Substitutions in a minibinder against a Nif11 domain-containing protein

The starting design is a 92-residue minibinder that rests its second and third helices against a Nif11 domain-containing protein from Bacteroidia.

Target: MSIKNAMTFISKVDSDKLLRTECYKCKTKQELLAFLQTQLMLFTEEEFEEAINIMLFKCQSYEDADKIKQVEAWFTLFH

Starting binder: GRRNKFIKRLIKELSNAMPELLSEVAESNLSEREIKRLFRSAFVDAIYRVRKSLDDDDDDDDDEFSEDEIIILVLIYGEFLSLFRSRVRRLR

Computed backbone of the complex, before any changes:
């Protein structure tokens, strides 16, 4: 578990179609986190929040920030 | 240097934005999560505005923050968020 794992996930879910497809198969946050554990990308919700903040601070354009906010919104939809 | 100028401008921007943020919270029934997101949005906007205001023609490359600069940003974020939340509580 780590903030680095959360940052890796946020970057890869945008760029890695295979990862994204597996993530979309998950119906609950628990299923998603269990899958991410098998991929050595496990994080806590607090680590996810901090990762989102750091990545938003680093953005150089509103377009890049919007991609990060879309991942955050998607993750928040899980039960 | 340029880092110090950026940090000073960011702190000034955040201090100047605080009264308007507090007014917006006072005029609405935002949850704690919404209040935090409101502040984060203002913080990110302040970063962007200060970066644009300091973007001179003598800077040939832009401008990823170094790891040290990220640490400083996280610390500033934490301090101002704490201040903002404290002032929000006093509005109650």
């Amino acid at each position: 578990m780590s903030i680095k794992n959360a940052m890796t996930f946020i970057s890869k879910v945008d760029s890695d179609k295979l990862l994204r497809t597996e993530c979309y198969k998950c119906k609950t946050k628990q299923e998603l986190l269990a899958f991410l554990q098998t991929q050595l990308m496990l994080f806590t919700e607090e680590e996810f929040e901090e990762a989102i903040n750091i990545m938003l601070f680093k953005c150089q354009s509103y377009e890049d920030a919007d991609k990060i906010k879309q991942v955050e919104a998607w993750f928040t939809l899980f039960h | 240097g340029r880092r110090n100028k950026f940090i000073k401008r960011l702190i000034k921007e955040l201090s100047n934005a605080m009264p308007e943020l507090l007014s917006e919270v006072a005029e609405s029934n935002l949850s704690e999560r919404e209040i935090k997101r409101l502040f984060r949005s203002a913080f990110v906007d302040a970063i962007y505005r200060v970066r644009k205001s300091l973007d001179d023609d003598d800077d040939d490359d832009d401008d990823e923050f170094s790891e040290d600069e990220i640490i400083i940003l996280v610390l500033i974020y934490g301090e101002f968020l704490s201040l903002f939340r404290s002032r929000v509580r006093r509005l109650r």

The binder's Phe43, Val44, Ile47, Phe65, Leu73 and Tyr77 gather around target Phe57. On helix 2, Lys36 forms a salt bridge with target Glu49, while Arg37 and Arg40 pair with target Glu72. The following loop reaches target Gln60.

Every structure and effect here is a computer prediction, with nothing measured. Each mutant is compared with the parent sequence, the best design so far, and residues belong to the binder unless marked as the target's.

Do glutamate in place of Asp45 and isoleucine in place of Val74 improve recognition of the target?

Result: No; predicted recognition is about the same. In helix 3, the larger Ile74 settles against target Ile54, which valine only grazes, while position 45 still just brushes target Tyr62. Neither substitution is kept.

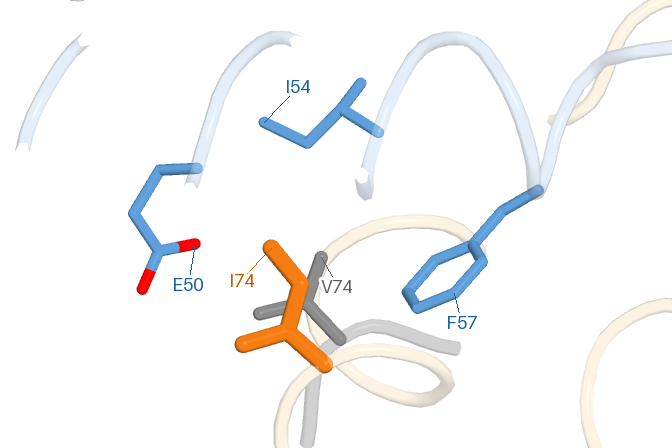
Isoleucine in place of Val74 near target Glu50, Ile54 and Phe57, with the old side chain gray, the new orange and the target's residues blue. Throughout, dashed lines are the polar contacts of just the one model drawn; only those that persist from model to model count as bonds in the text.

Would glutamate in place of Tyr48, with phenylalanine in place of both Leu73 and Tyr77, help or hurt the interaction?

Result: Hurt, and badly, in the prediction. No reliable bound arrangement emerges. In the parent sequence, Tyr48 lies against target Tyr62 and the other two meet target Phe57, so trading ring packing for a charge may contribute.

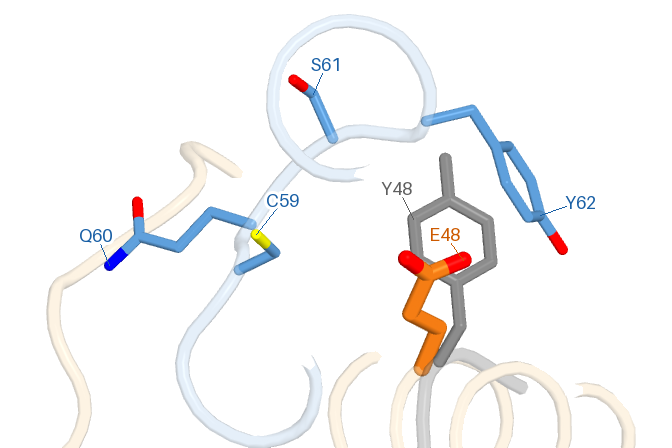
Glutamate in place of Tyr48, overlaid on the parent's pose, with target Cys59, Gln60, Ser61 and Tyr62.

Is there any binding benefit from leucine in place of Arg37, serine in place of Asp45 and glutamate in place of Asp62?

Result: No predicted benefit, no harm. Position 37 loses its salt bridge to target Glu72, while Tyr48 gains a hydrogen bond to the backbone of target Leu56. The bridge seems dispensable here, perhaps because Arg40 also pairs with that glutamate. The parent sequence stays.

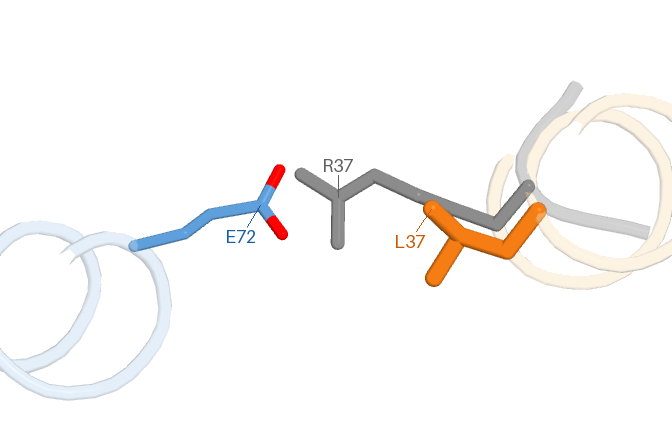
Leucine in place of Arg37, with target Glu72.

With threonine in place of Arg51, glutamine in place of Asp63 and isoleucine in place of Phe65, is binding tightened or loosened?

Result: Loosened, by the look of the prediction. Position 63 keeps its backbone hydrogen bond to target Gln60, but Thr51 loses arginine's contact there, and Ile65 only skims target Phe57. The smaller side chains probably lack the reach.

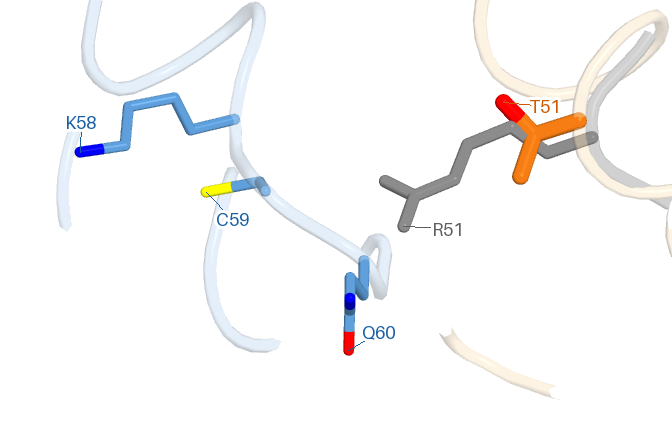
Threonine in place of Arg51, with target Lys58, Cys59 and Gln60.

Would you expect leucine in place of Ile47, glutamate in place of Leu73 and phenylalanine in place of Tyr77 to help this binder engage the target?

Result: No, they are expected to hinder engagement greatly. All three still contact target Phe57, but Asp63 loses its backbone hydrogen bond to target Gln60. The cost of burying glutamate in a hydrophobic cluster plausibly outweighs hydrogen bonds gained elsewhere.

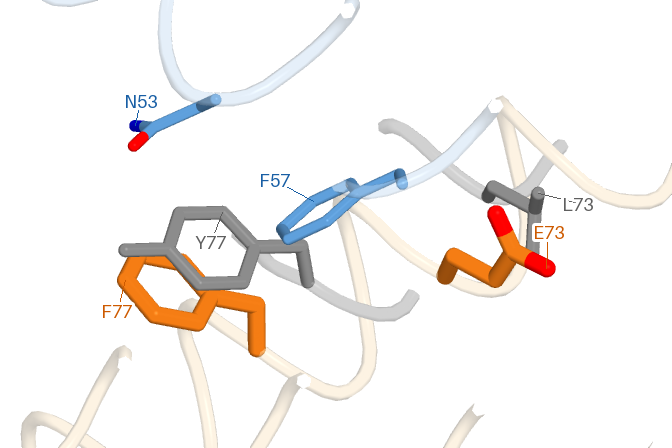
Phenylalanine in place of Tyr77 and glutamate in place of Leu73, with target Asn53 and Phe57.

With threonine in place of Arg33, glutamine in place of Ile70 and phenylalanine in place of Val74, does the binder bind more or less avidly?

Result: Much less avidly, as modelled. Phe74 spreads across target Glu50, Asn53, Ile54 and Phe57, but position 70 lets go of target Lys58, and Asp63 loses its backbone bond to target Gln60. The bulky ring may shift the fit, or polar glutamine may replace isoleucine poorly.

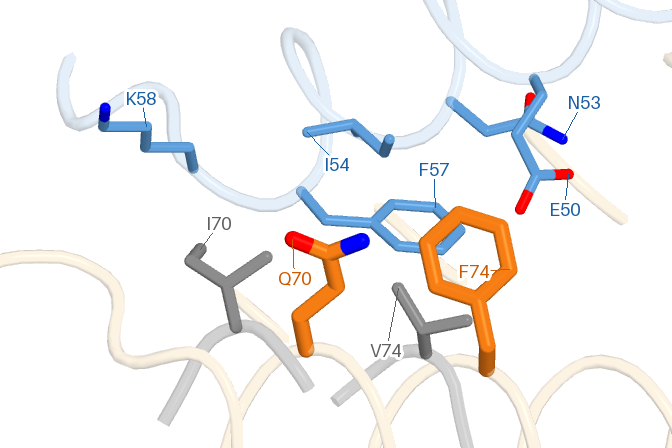
Phenylalanine in place of Val74 and glutamine in place of Ile70, with target Glu50, Asn53, Ile54, Phe57 and Lys58.

Do tyrosine in place of Arg40 and tryptophan in place of Asp45 confer improved recognition?

Result: No, predicted recognition worsens sharply. The mutant cannot be placed with confidence. In the parent sequence, Arg40 hydrogen-bonds to target Asn53, leans on target Leu56 and pairs with target Glu72, a combination that uncharged tyrosine cannot supply. Tryptophan's bulk may also interfere.

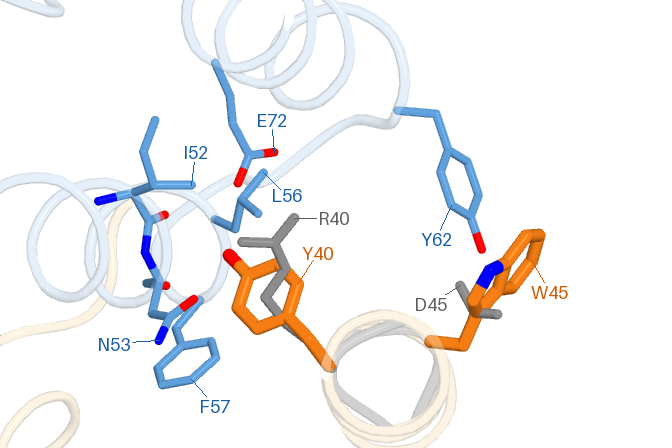
Tyrosine in place of Arg40 and tryptophan in place of Asp45, overlaid on the parent's pose, with target Asn53, Leu56, Tyr62 and Glu72.

Would arginine in place of Glu64, tyrosine in place of Phe65 and leucine in place of Tyr77 help or hurt?

Result: Hurt severely, according to the prediction. How this mutant docks is uncertain. Both replaced rings contact target Phe57 in the parent sequence, so disturbed packing there is a possible cause, as is the loop's charge reversal.

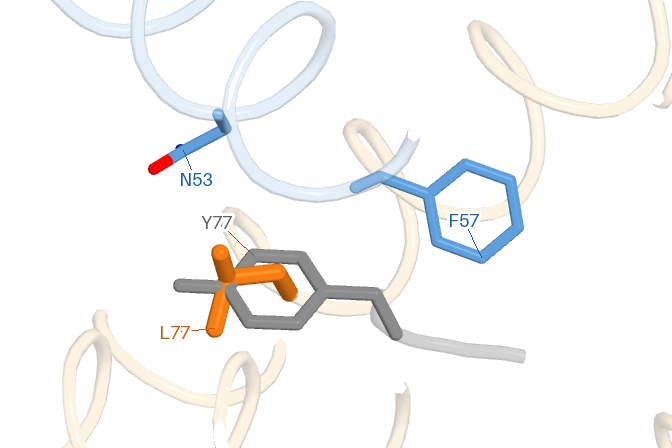
Leucine in place of Tyr77, with target Asn53 and Phe57.

Any binding benefit from lysine in place of Arg40, asparagine in place of Arg51 and tyrosine in place of Phe65?

Result: None; they are a large predicted liability. No convincing complex forms. Lysine keeps the charge but lacks arginine's broad hydrogen-bonding head, which may be needed to span target Asn53 and Glu72. The other substitutions could share the blame.

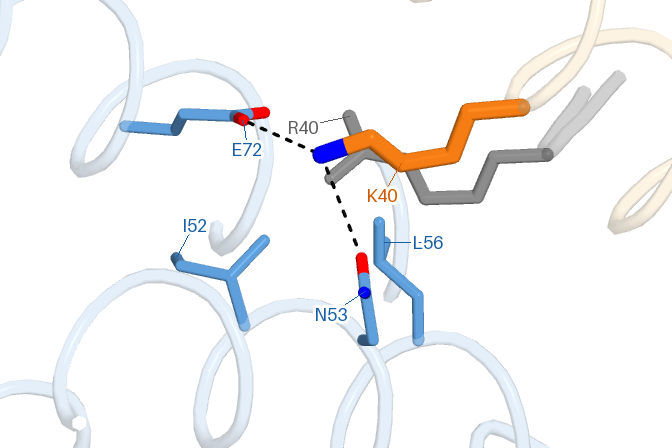
Lysine in place of Arg40, with target Ile52, Asn53, Leu56 and Glu72.

With arginine in place of Asp63 and histidine in place of Tyr77, is binding tightened or loosened?

Result: Tightened, by the look of the model. His77 keeps a ring against target Phe57, while Arg63 gives up the backbone bond to target Gln60. Helix 2 seems to seat more closely: Arg37 gains a hydrogen bond to target Thr76 and packing against target Glu72, and Arg40 now presses on target Asn53. Either substitution could be responsible, and both enter the parent sequence.

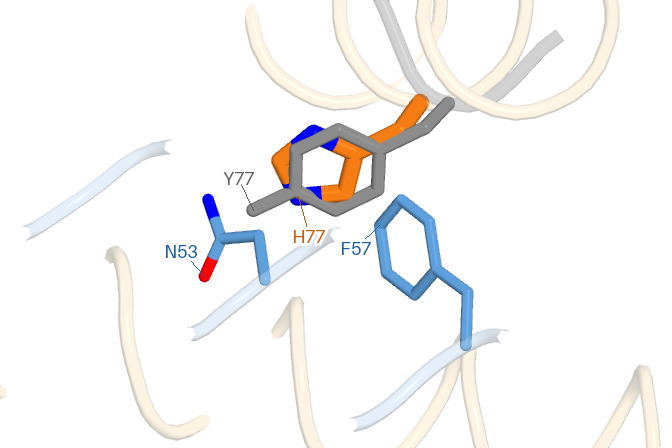
Histidine in place of Tyr77, with target Asn53 and Phe57.

Would you expect methionine in place of Glu64 and phenylalanine in place of Ile70 to help engagement?

Result: No, computed engagement is far poorer. The binder's position becomes doubtful. Ile70 fits against target Ile54 and Lys58, where a rigid ring may be too large; Glu64 only grazes target Gln60.

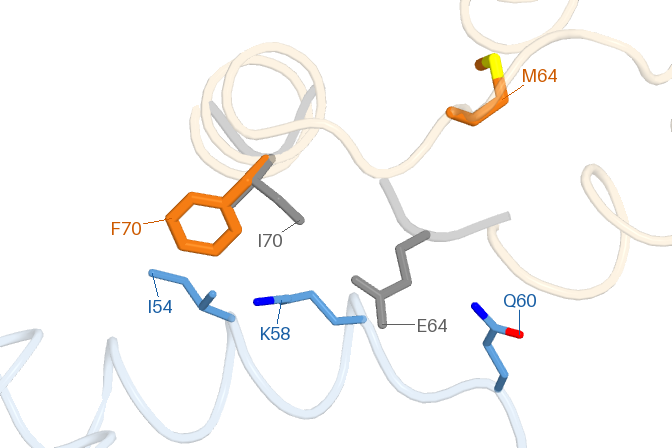
Phenylalanine in place of Ile70 and methionine in place of Glu64, overlaid on the parent's pose, with target Ile54, Lys58 and Gln60.

With lysine in place of Arg40 and histidine in place of Arg63, does the binder bind more or less avidly?

Result: Far less avidly, the prediction suggests. There is no dependable complex to inspect. Since Arg63 hardly meets the target, suspicion again falls on losing Arg40's contacts with target Asn53, Leu56 and Glu72.

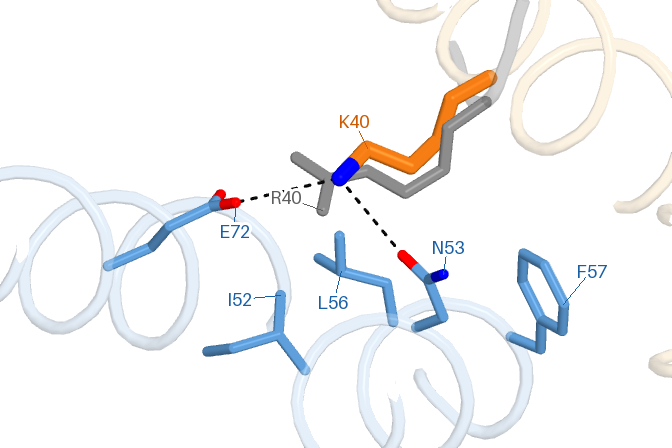
Lysine in place of Arg40, with target Asn53, Leu56, Phe57 and Glu72.

Do arginine in place of Lys36, aspartate in place of Ser41 and leucine in place of Asp62 improve recognition?

Result: Yes, predicted recognition improves. Arg36 preserves the salt bridge to target Glu49, and Asp41 adds one to target Lys69, where serine has no lasting contact. That pairing may outweigh the loss of position 62's backbone bond and Arg51's packing, both with target Gln60. All three substitutions join the parent sequence.

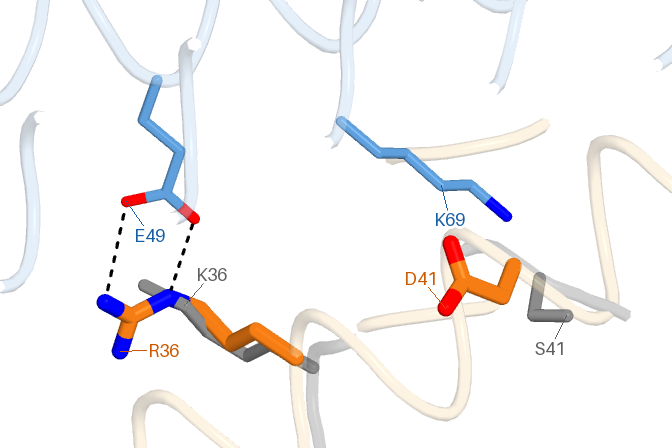
Arginine in place of Lys36 and aspartate in place of Ser41, with target Glu49 and Lys69.

Would alanine in place of Ser28, phenylalanine in place of Asp45 and glutamate in place of Arg49 help or hurt?

Result: Hurt, by a wide computed margin. The docking is unresolved. In the current parent sequence, Asp45 hydrogen-bonds to target Tyr62, which phenylalanine's side chain cannot reproduce. The other two positions make no steady contact but could matter indirectly.

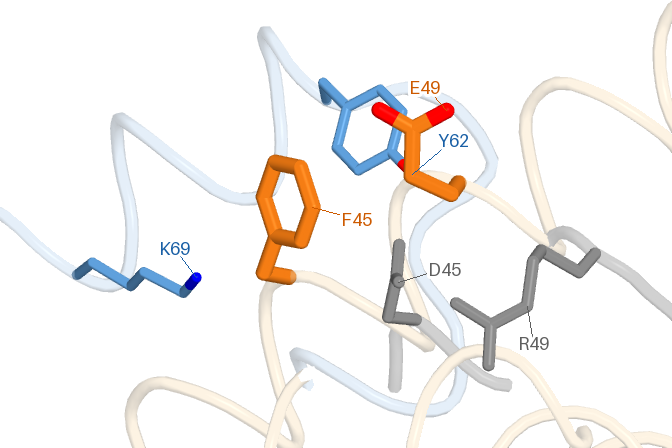
Phenylalanine in place of Asp45 and glutamate in place of Arg49, overlaid on the parent's pose, with target Tyr62 and Lys69.

Any binding benefit from lysine in place of Ala26, arginine in place of Asn29 and leucine in place of Ile47?

Result: No benefit and no harm are predicted. Positions 26 and 29 stay off the interface, and leucine, similarly hydrophobic, takes over isoleucine's contact with target Phe57. Extra contacts from Arg36 and Tyr48 bring no evident gain, and the parent sequence stands.

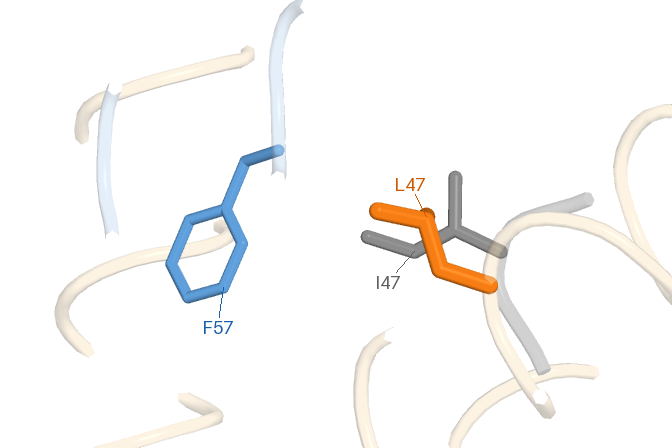
Leucine in place of Ile47, with target Phe57.

With tyrosine in place of Phe43, asparagine in place of Arg63 and histidine in place of Val74, is binding tightened or loosened?

Result: Greatly loosened, as modelled. Tyr43 and His74 both contact target Phe57, and His74 adds a hydrogen bond to target Glu50, so the contacts alone do not explain the drop. Crowding or buried polar groups might.

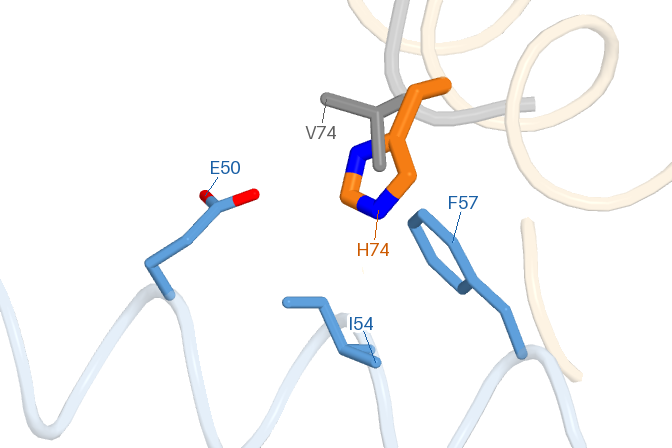
Histidine in place of Val74, with target Glu50, Ile54 and Phe57.

Would you expect proline in place of Glu64 and threonine in place of Ile76 to help engagement?

Result: No, they are predicted to hinder it severely. Pro64 makes fuller contact with target Gln60 and position 76 stays clear of the target, leaving the cause unclear. Proline may constrain the loop, or threonine may destabilize helix 3.

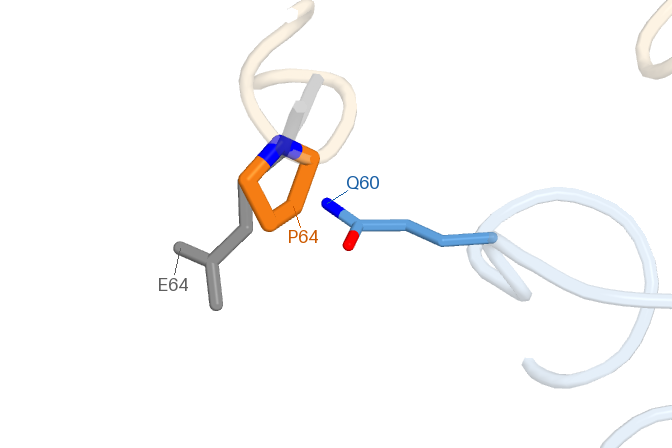
Proline in place of Glu64, with target Gln60.

With tryptophan in place of Arg40 and leucine in place of both Phe43 and Ile70, does the binder bind more or less avidly?

Result: Much less avidly, by prediction. No trustworthy arrangement appears. The mutant removes Arg40's charge opposite target Glu72 and reshapes side chains that meet target Phe57 and Lys58; any of these could matter.

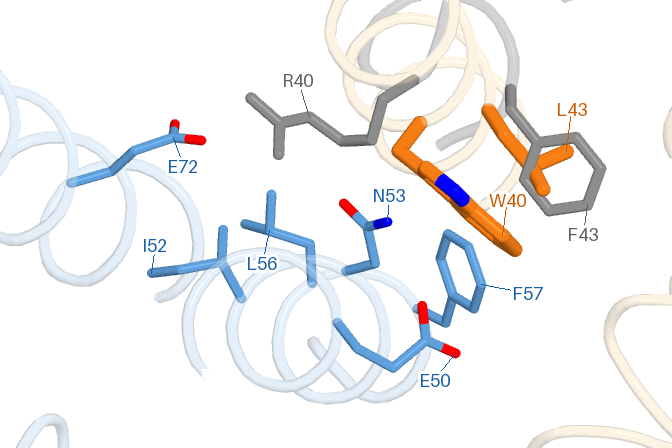
Tryptophan in place of Arg40 and leucine in place of Phe43, overlaid on the parent's pose, with target Asn53, Leu56, Phe57 and Glu72.

The best design carries Arg36, Asp41, Leu62, Arg63 and His77. Its interface is confidently modelled, and its predicted binding is far better than the starting design's.

Final binder: GRRNKFIKRLIKELSNAMPELLSEVAESNLSEREIRRLFRDAFVDAIYRVRKSLDDDDDDDLREFSEDEIIILVLIHGEFLSLFRSRVRRLR

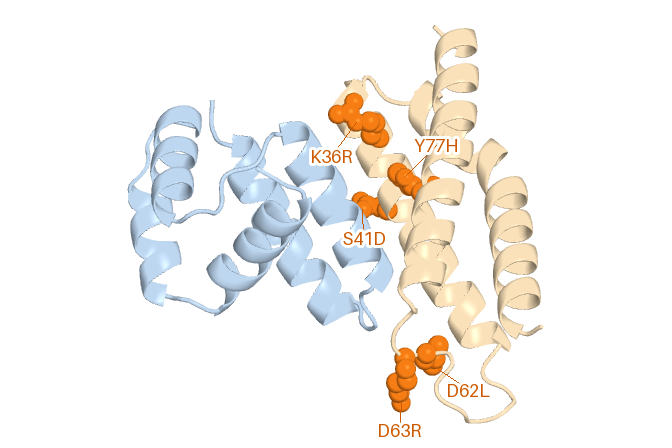
The final complex, with the target pale blue, the binder pale orange and side chains that differ from the start as orange spheres.

The predictions favor a snug, largely hydrophobic pocket for target Phe57, built from Phe43, Val44, Ile47, Leu73, Val74 and His77, with Ile70 against target Lys58. They also favor complementary charges along helix 2: Arg36 for target Glu49, Asp41 for target Lys69, and Arg37 and especially Arg40 for target Glu72. Target Tyr62 takes an aromatic neighbor, Tyr48, and a small hydrogen-bonding partner, Asp45.

Conservative aliphatic swaps at 47 and 74 appear tolerated. The predictions argue against replacing Arg40 or Ile70, putting rings at 45 or 74, or adding a charge at 73. Because the substitutions always come in groups, each single-position preference remains an inference.